The target was U6 snRNA-associated Sm-like protein LSm3.

Target sequence: MGDKSNGNQERGQIAQPLDLVRLSLDERIYVKMRGDRELRGVLHAYDQHMNMILGEVEEIATIVDLDSPNPDQVQKVSRNIDMMYVRGDGVILVSPPMKA

Starting antibody Fv, with its heavy (HC) and light (LC) chains each numbered sequentially: VH: EVQLVESGPALVKPTQTLTLTCSFSGFSLSTSVGWLSWIRQPPGKALEWLALIAYSSKDPYITYSSSLKTRLTISKDTSKSQVVLTMTNMDPVDTATYYCARLFILLLTGSVIFELWGRGTLVTVSS VL: QPVLTQPPSASGTPGQRVTISCSGSSSNIGNYGVSWYQQVPGTAPKLLIYGNSIRASGVPDRFSGSKSATSASLAISGLQSEDEADYYCAANGGSSTLIEVFGGGTKLTVL

Predicted complex (target, then binder):
Amino acid sequence: MGDKSNGNQERGQIAQPLDLVRLSLDERIYVKMRGDRELRGVLHAYDQHMNMILGEVEEIATIVDLDSPNPDQVQKVSRNIDMMYVRGDGVILVSPPMKA
Amino acid sequence: EVQLVESGPALVKPTQTLTLTCSFSGFSLSTSVGWLSWIRQPPGKALEWLALIAYSSKDPYITYSSSLKTRLTISKDTSKSQVVLTMTNMDPVDTATYYCARLFILLLTGSVIFELWGRGTLVTVSS
Amino acid sequence: QPVLTQPPSASGTPGQRVTISCSGSSSNIGNYGVSWYQQVPGTAPKLLIYGNSIRASGVPDRFSGSKSATSASLAISGLQSEDEADYYCAANGGSSTLIEVFGGGTKLTVL
Repeated sequence: MGDKSNGNQERGQIAQPLDLVRLSLDERIYVKMRGDRELRGVLHAYDQHMNMILGEVEEIATIVDLDSPNPDQVQKVSRNIDMMYVRGDGVILVSPPMKA
Repeated sequence: EVQLVESGPALVKPTQTLTLTCSFSGFSLSTSVGWLSWIRQPPGKALEWLALIAYSSKDPYITYSSSLKTRLTISKDTSKSQVVLTMTNMDPVDTATYYCARLFILLLTGSVIFELWGRGTLVTVSS
Repeated sequence: QPVLTQPPSASGTPGQRVTISCSGSSSNIGNYGVSWYQQVPGTAPKLLIYGNSIRASGVPDRFSGSKSATSASLAISGLQSEDEADYYCAANGGSSTLIEVFGGGTKLTVL
């Protein structure tokens, strides 16, 4: 995919959005999902519909505590998942991870 | 917190080549994957997008502004974990503050969104 | 001809609602949507709105965005003195490439 024709990739092919996802194969990627869910994991596979398989996933979800005396308070809950299938229709955005 | 820092000369003479670098402040190692753009702004004028690089451990993907593509080169300096922009044949109209910005992709549309900007570096082109 | 056209200025008084328009085409705003950036004089731009109407982290809900097939609008309700800044819309340049174009900017004055 996306192989450049010259030896200097800096002036190479015009990139398309899916090309950036392809570059992240076998790399950690940040994925923001609908419903205030964020994922950081290794991108194992994806397709043209943005379905993805992520491994070593850290999921962060934002939860409103309805039992709190302060109903405006929110908290983030983290969990680790070994392998996760992500439906593309639930993905808002992707990026490189913000942390090292 | 992560900050982007632009570096380069404050003054360039006409016809010279400008070289700018973008690095992370307070953290010298970036991930093996990064998506960055350069944007400039002449004094008192609008923002103008220049170039984008998406790099990984493999070949990068690169896109340039169509009006400036013959003058621009963007690359990753693997030895210093920096992104480098080179612009040839500088002219006084190129006087501007130059920004680097980190981006994400809105996958439904493929839109590029500049989420984190550096503080910018002013480059004056004058004889 | 600029791809995205904004009024060069706008104004309002504290507490009022102000809108800033961004005129484009179906091939950019219609197909790819719009984002908005705030630039306080002397500082770098800051992301306000992306995906037409999604607020960036930390942006107050008095900022809102919307779009039609060829144009977009940024609305600021409950106008405050700190909202005095330049505002830029941005969109894909009308192709499948990763090329972004900014509008000419709108200087908002709080009277």

Nothing here rests on measurement; every structure and outcome was a computed prediction.

## Candidate 1: HC Ser57

The predicted binding of the HC p.Ser57Asn variant paralleled that of the parent sequence, the best design so far, which was kept. In CDR-H2, serine had formed a hydrogen bond with target Glu27, and asparagine did likewise. Either small donor apparently suited the carboxylate, and new HC contacts with target Lys4 brought no evident benefit.

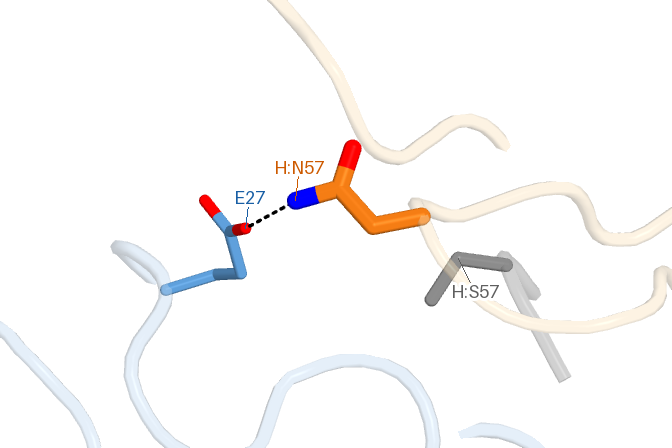
HC p.Ser57Asn and target Glu27, with the old side chain in gray, the new in orange and the target residue in blue. Here and below, any dashes link polar atoms that lie close in one sampled model; a bond that most other predictions lack is treated as absent in the text.

## Candidate 2: HC Tyr61

In silico, HC p.Tyr61Phe left affinity essentially unaltered, and it was not adopted. The CDR-H2 tyrosine had rested against target Ala15, Asp19 and Leu23; phenylalanine exchanged the Asp19 contact for Leu20. The hydroxyl therefore seemed dispensable.

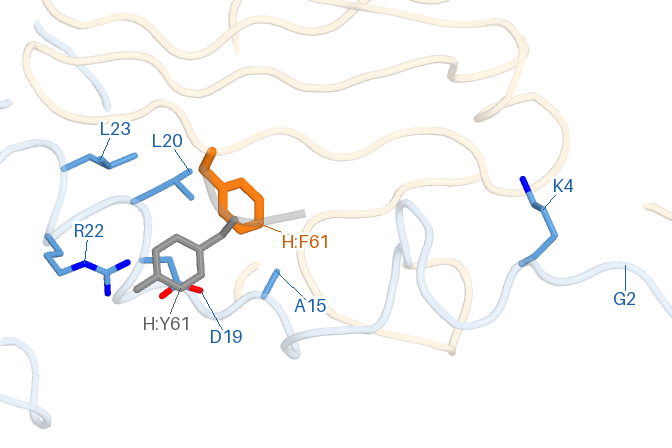
HC p.Tyr61Phe among target residues including Ala15, Asp19, Leu20 and Leu23.

## Candidate 3: HC Trp35

With HC p.Trp35Tyr in place, predicted binding was far weaker than for the parent sequence, and the edit was discarded. The CDR-H1 tryptophan had bridged Leu20 of the target helix and the Val94, Ser95 and Pro96 segment. The variant could not be placed reliably on the target, perhaps because a smaller ring could not span that surface.

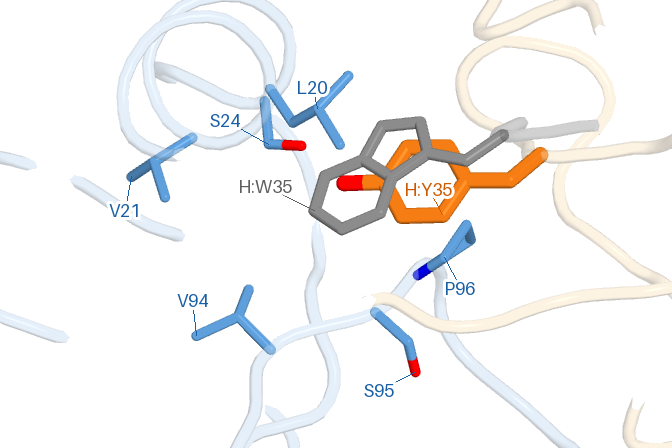
HC p.Trp35Tyr with target Leu20, Val21, Ser24, Val94, Ser95 and Pro96.

## Candidate 4: HC Asp59

Per the model, HC p.Asp59Ser probably did not alter affinity. This CDR-H2 aspartate had only grazed target Leu23, and serine was similarly peripheral, brushing Gly7, Gln9 and Leu23. HC Tyr61 lost its contact with target Ala15 at no apparent cost, and the parent sequence stood.

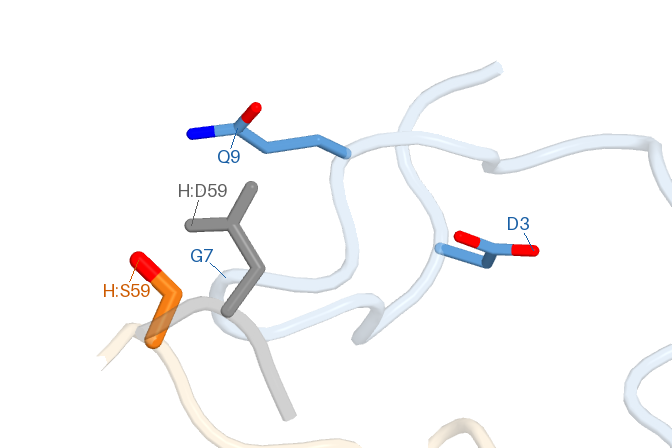
HC p.Asp59Ser with target Asp3, Gly7 and Gln9.

## Candidate 5: HC Pro60

The HC p.Pro60Asp variant outperformed the parent sequence in predicted binding and replaced it. Neither residue made lasting contact with the target, so local contacts did not explain the gain. Elsewhere, HC Val2 met target Met98, and HC Arg102 formed a hydrogen bond with the backbone of target Pro96. Removing proline's constraint on CDR-H2 may have acted indirectly.

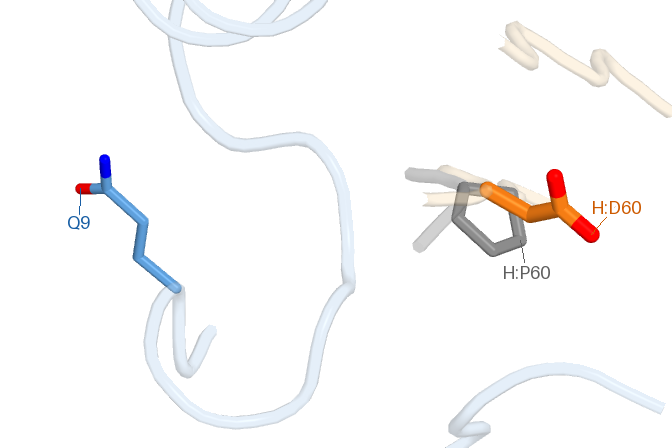
HC p.Pro60Asp with target Gln9.

## Candidate 6: HC Ser57

In silico, HC p.Ser57Gly lowered affinity, so serine stayed. Glycine gave up the hydrogen bond with target Glu27 and offered no stable contact in return. Since asparagine had preserved both the bond and the predicted binding, a side-chain donor probably mattered here, although added loop flexibility could also have contributed.

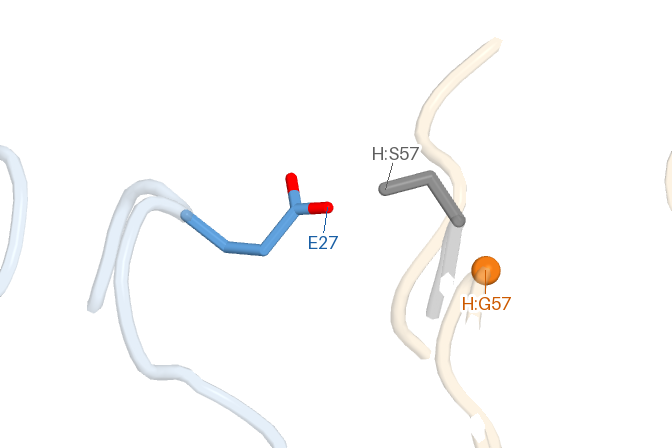
HC p.Ser57Gly with target Glu27.

## Candidate 7: HC Tyr61

With HC p.Tyr61Leu in place, modelled binding was stronger, and the edit was carried forward. In the parent sequence, tyrosine had lain against target Asp19 and Leu23 and formed a hydrogen bond with Arg22. Leucine instead met Ala15, Asp19 and Leu20, possibly fitting the nonpolar surface near the start of the helix more closely. HC Ser57 gained a backbone hydrogen bond with target Glu27, while the recently acquired HC Val2 and Arg102 contacts lapsed.

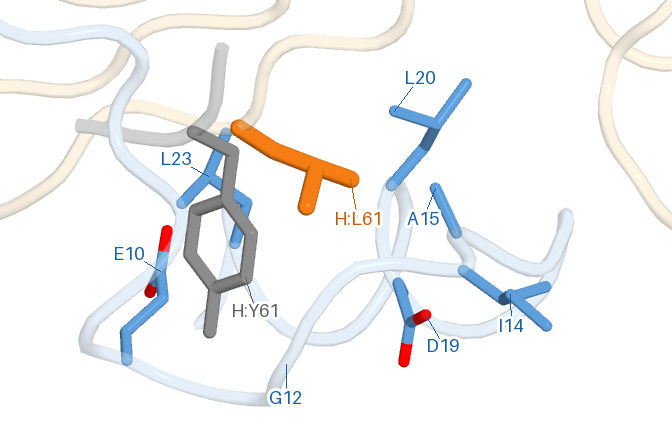
HC p.Tyr61Leu among target residues including Ala15, Asp19, Leu20 and Leu23.

## Candidate 8: HC Gly110

Per the model, HC p.Gly110Leu probably left affinity unchanged, and it was set aside. The CDR-H3 glycine had skimmed target Pro17, whereas leucine settled against Pro17 and Leu18. HC Ala54 and Ile105 also gained helix contacts, but LC Tyr50 parted from target Leu93, which may have offset the added packing.

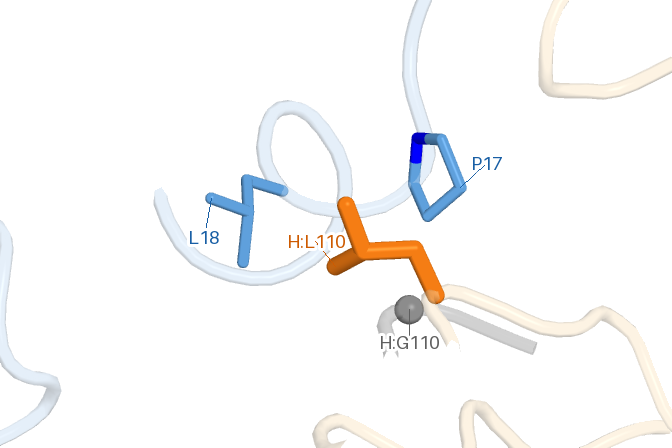
HC p.Gly110Leu with target Pro17 and Leu18.

## Candidate 9: HC Glu115

The HC p.Glu115Asp variant matched the parent sequence in predicted binding and was not retained. Neither acidic residue engaged the target consistently from this CDR-H3 position, which may explain why shortening the side chain mattered little. HC Ile105 gained a contact with target Pro17.

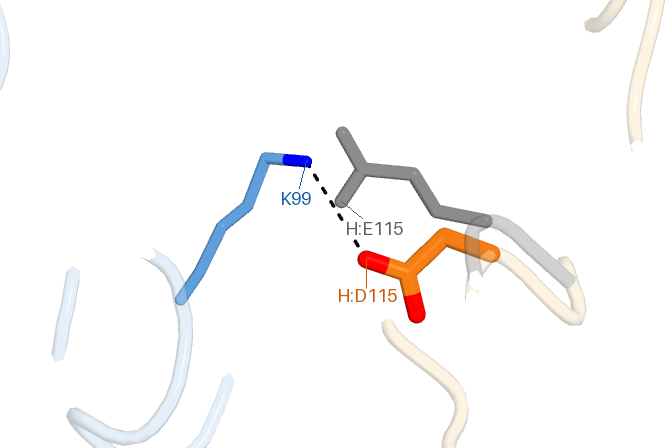
HC p.Glu115Asp with target Lys99.

## Candidate 10: HC Leu29, Val33 and Ala54

In silico, HC p.Leu29Ile, HC p.Val33Thr and HC p.Ala54Asp together lowered affinity sharply, and all were dropped. In CDR-H1, Leu29 had contacted target Met98, and Val33 had met target Glu27 and Pro96. Ala54 of CDR-H2 had lain at the edge of target Leu20 and Leu23. No dependable bound arrangement emerged for the variant. A charge beside those leucines was a plausible liability, but no edit was tested alone.

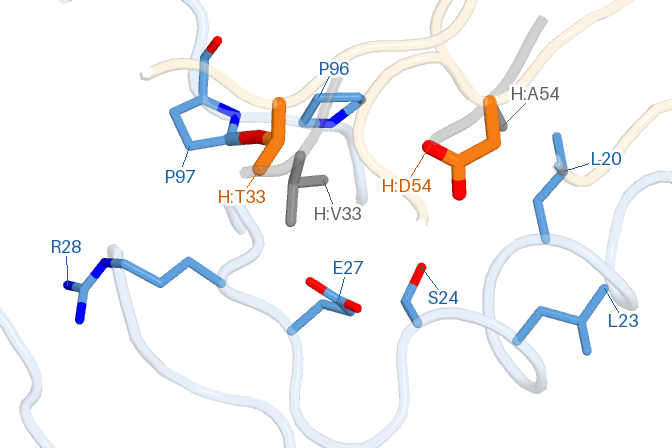
HC p.Val33Thr and HC p.Ala54Asp with target residues including Leu20, Leu23, Glu27 and Pro96.

## Candidate 11: HC Asp59, HC Leu106 and LC Tyr50

With HC p.Asp59Ser, HC p.Leu106Met and LC p.Tyr50Arg in place, predicted binding was weaker than for the parent sequence, which was kept. Serine removed a like charge near target Glu10. In CDR-H3, however, methionine only brushed target Ile92 and Leu93, where leucine had sat against Ile92. The LC framework arginine kept tyrosine's contact with target Leu93 but brought a charge to it.

HC Leu107 also traded target Val91 for Val21, and HC Ser57 lost its backbone bond with target Glu27. A poorer fit along the nonpolar strand may have outweighed any electrostatic relief, though the edits' effects could not be separated.

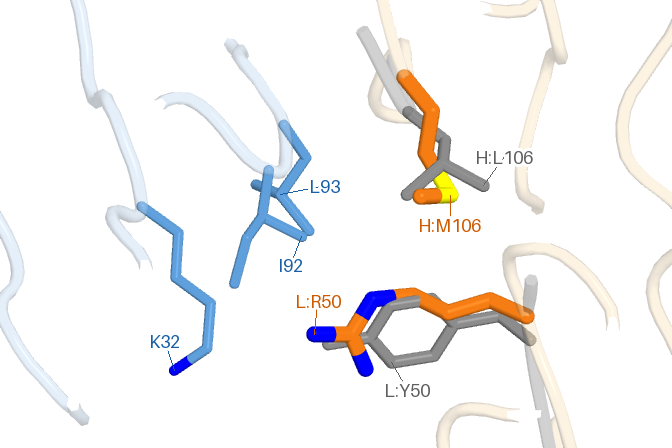
LC p.Tyr50Arg and HC p.Leu106Met with target Lys32, Ile92 and Leu93.

## Candidate 12: HC Lys58

Per the model, HC p.Lys58Arg probably made no difference to affinity, and lysine stayed. The CDR-H2 lysine had scarcely reached target Leu25 and Asp26, while arginine formed hydrogen bonds with the backbone of Leu23 and Leu25. HC Ala54 also met target Leu20. The new bonds may merely have repaid the cost of displacing water and ordering a long side chain.

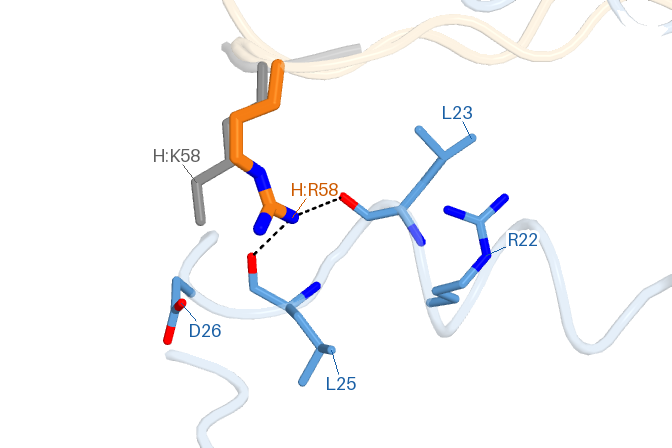
HC p.Lys58Arg with target Arg22, Leu23, Leu25 and Asp26.

## Candidate 13: LC Ile54

The LC p.Ile54Lys variant underperformed the parent sequence in predicted binding and was rejected. The CDR-L2 isoleucine had made glancing contact with target Ile92, and lysine made none that persisted. HC Ile105 meanwhile gained packing against target Pro17 and Val94, so the contacts explained the loss poorly. A charge near the nonpolar strand may have been unfavorable.

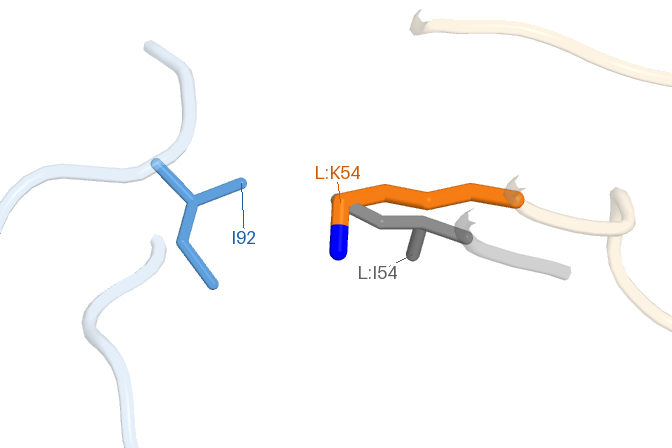
LC p.Ile54Lys with target Ile92.

## Candidate 14: HC Trp35

In silico, HC p.Trp35Gln greatly lowered affinity, and tryptophan was retained. Its indole had covered target Leu20, Val94, Ser95 and Pro96, whereas the glutamine variant yielded no trustworthy complex. With tyrosine also faring badly, neither an aromatic ring nor a hydrogen-bond donor seemed sufficient without the indole's breadth.

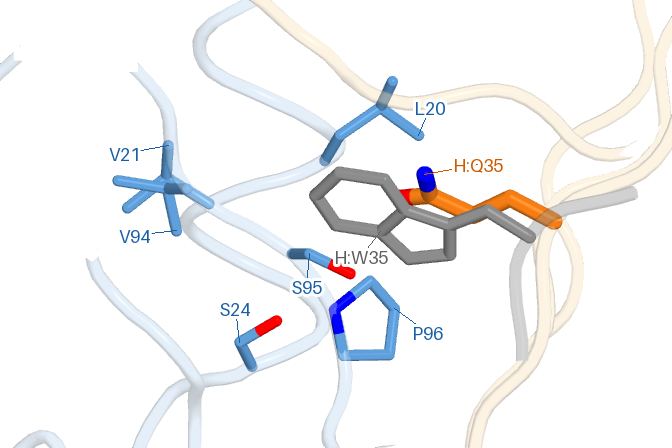
HC p.Trp35Gln with target Leu20, Val21, Ser24, Val94, Ser95 and Pro96.

## Candidate 15: HC Ser57, HC Leu61 and LC Ser96

With HC p.Ser57Tyr, HC p.Leu61Phe and LC p.Ser96Phe in place, computed binding was far weaker, and the parent sequence stood. HC Tyr57 leaned on target Glu27 without serine's hydrogen bonds. HC Phe61 kept target Asp19 but exchanged Ala15 and Leu20 for Arg22 and Leu23. In CDR-L3, Phe96 rested on target Pro17, which serine had only skirted. Losing the Glu27 bonds was a plausible cause, given the glycine result, but the other edits could have shared responsibility.

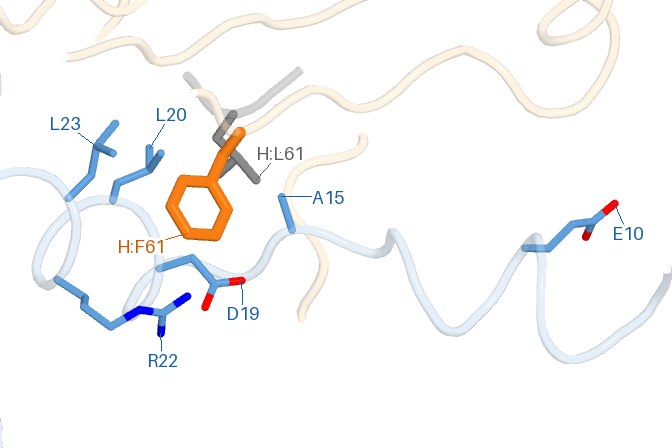
HC p.Leu61Phe with target residues including Ala15, Asp19, Leu20, Arg22 and Leu23.

## Candidate 16: HC Leu107

Per the model, HC p.Leu107Val probably boosted affinity, and it entered the parent sequence. Valine preserved this CDR-H3 position's contacts with target Met50, Val91 and Val94 and its main-chain hydrogen bond with Ile92, while adding packing against Ile92 and Leu93. Beta-branched residues favor extended backbones, so valine may have supported pairing with the target strand. HC Val2, Trp35 and Ala54 gained contacts with target Met98, Val21 and Leu20, respectively, although HC Ser57 lost its backbone bond with target Glu27.

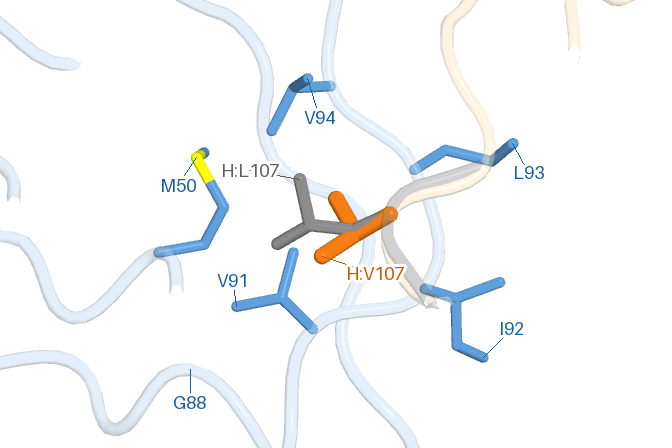
HC p.Leu107Val with target residues including Met50, Val91, Ile92, Leu93 and Val94.

## Candidate 17: HC Val33, Tyr55 and Leu61

The variant combining HC p.Val33Gly, HC p.Tyr55Phe and HC p.Leu61Tyr outperformed the parent sequence in predicted binding and succeeded it. Glycine retained only traces of valine's contacts with target Glu27 and Pro96. In CDR-H2, Phe55 lost tyrosine's faint touch on target Leu23, and the restored Tyr61 met target Ile14 and Leu20 instead of Asp19 and Leu20.

The antibody shifted, bringing HC Phe24 and Phe27 onto target Met98 and HC Phe27 onto target Lys99. HC Val107, HC Leu116 and LC Leu98 lost contacts with target Leu93, Met98 and Ala15, respectively. Aromatic packing on the target's tail may have supplied the gain, but no single edit could be credited.

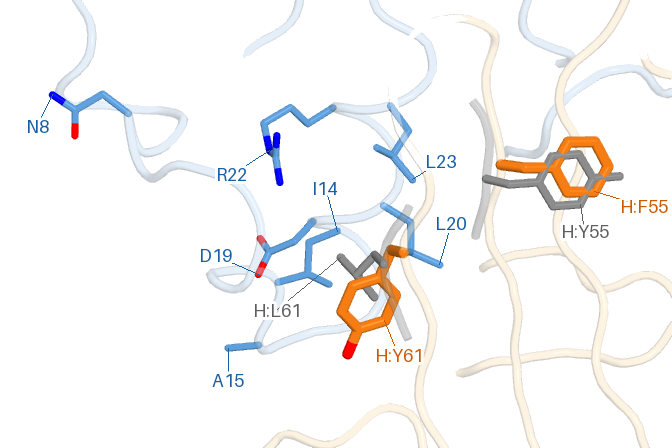
HC p.Leu61Tyr and HC p.Tyr55Phe with target residues including Ile14, Asp19, Leu20 and Leu23.

## Candidate 18: HC Gly33

In silico, HC p.Gly33Leu lowered affinity, so glycine remained. Leucine pressed against target Ser24, Glu27 and Pro96, where glycine had made little contact, but the antibody shifted again. HC Phe24 and Phe27 lost their hold on target Met98, and HC Phe27 left target Lys99. New contacts from HC Ser56, Val107 and Glu115 apparently did not compensate. Bulk here probably obstructed the more favorable orientation.

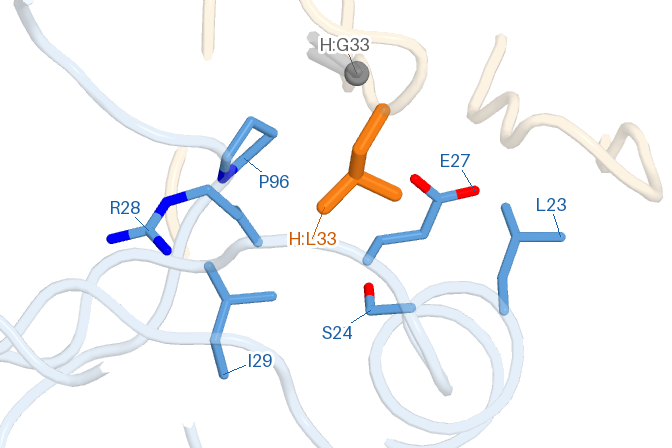
HC p.Gly33Leu with target residues including Ser24, Glu27 and Pro96.

## The resulting design

Candidate 17 was the best overall, with predicted binding far better than at the start. It differed from the starting antibody by HC p.Val33Gly, HC p.Tyr55Phe, HC p.Pro60Asp and HC p.Leu107Val.

Final sequence: VH: EVQLVESGPALVKPTQTLTLTCSFSGFSLSTSGGWLSWIRQPPGKALEWLALIAFSSKDDYITYSSSLKTRLTISKDTSKSQVVLTMTNMDPVDTATYYCARLFILVLTGSVIFELWGRGTLVTVSS VL: QPVLTQPPSASGTPGQRVTISCSGSSSNIGNYGVSWYQQVPGTAPKLLIYGNSIRASGVPDRFSGSKSATSASLAISGLQSEDEADYYCAANGGSSTLIEVFGGGTKLTVL

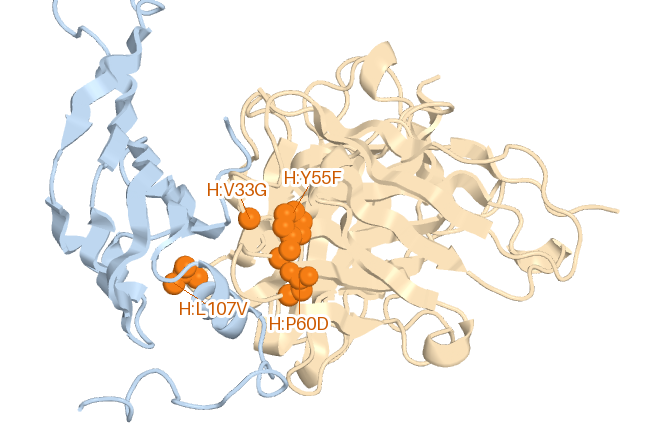
The final complex, with the target in pale blue, the antibody in pale orange and side chains differing from the start as orange spheres.

The predictions favored a largely nonpolar grip on the target's helix and C-terminal strand, bridged by tryptophan at HC 35. Hydrophobic residues at HC 104 to 107 followed the strand, with HC Ile105 and Val107 bonded through their backbones to target Val94 and Ile92. Valine was preferred to leucine at HC 107. Around this core, the favored design had a small donor at HC 57 for target Glu27, aromatic rings at HC 24 and 27 for target Met98, and room left by glycine at HC 33. HC 61 accepted aromatic or aliphatic packing according to context, and aspartate was preferred to proline at HC 60.

The predictions argued against replacing HC Trp35, removing the donor at HC 57, or placing leucine at HC 33 or lysine at LC 54. Less certainly, they disfavored new charges beside target Leu20 and Leu93. Extra contacts at the rim, such as those from HC 58 and 110, did not by themselves improve predicted binding.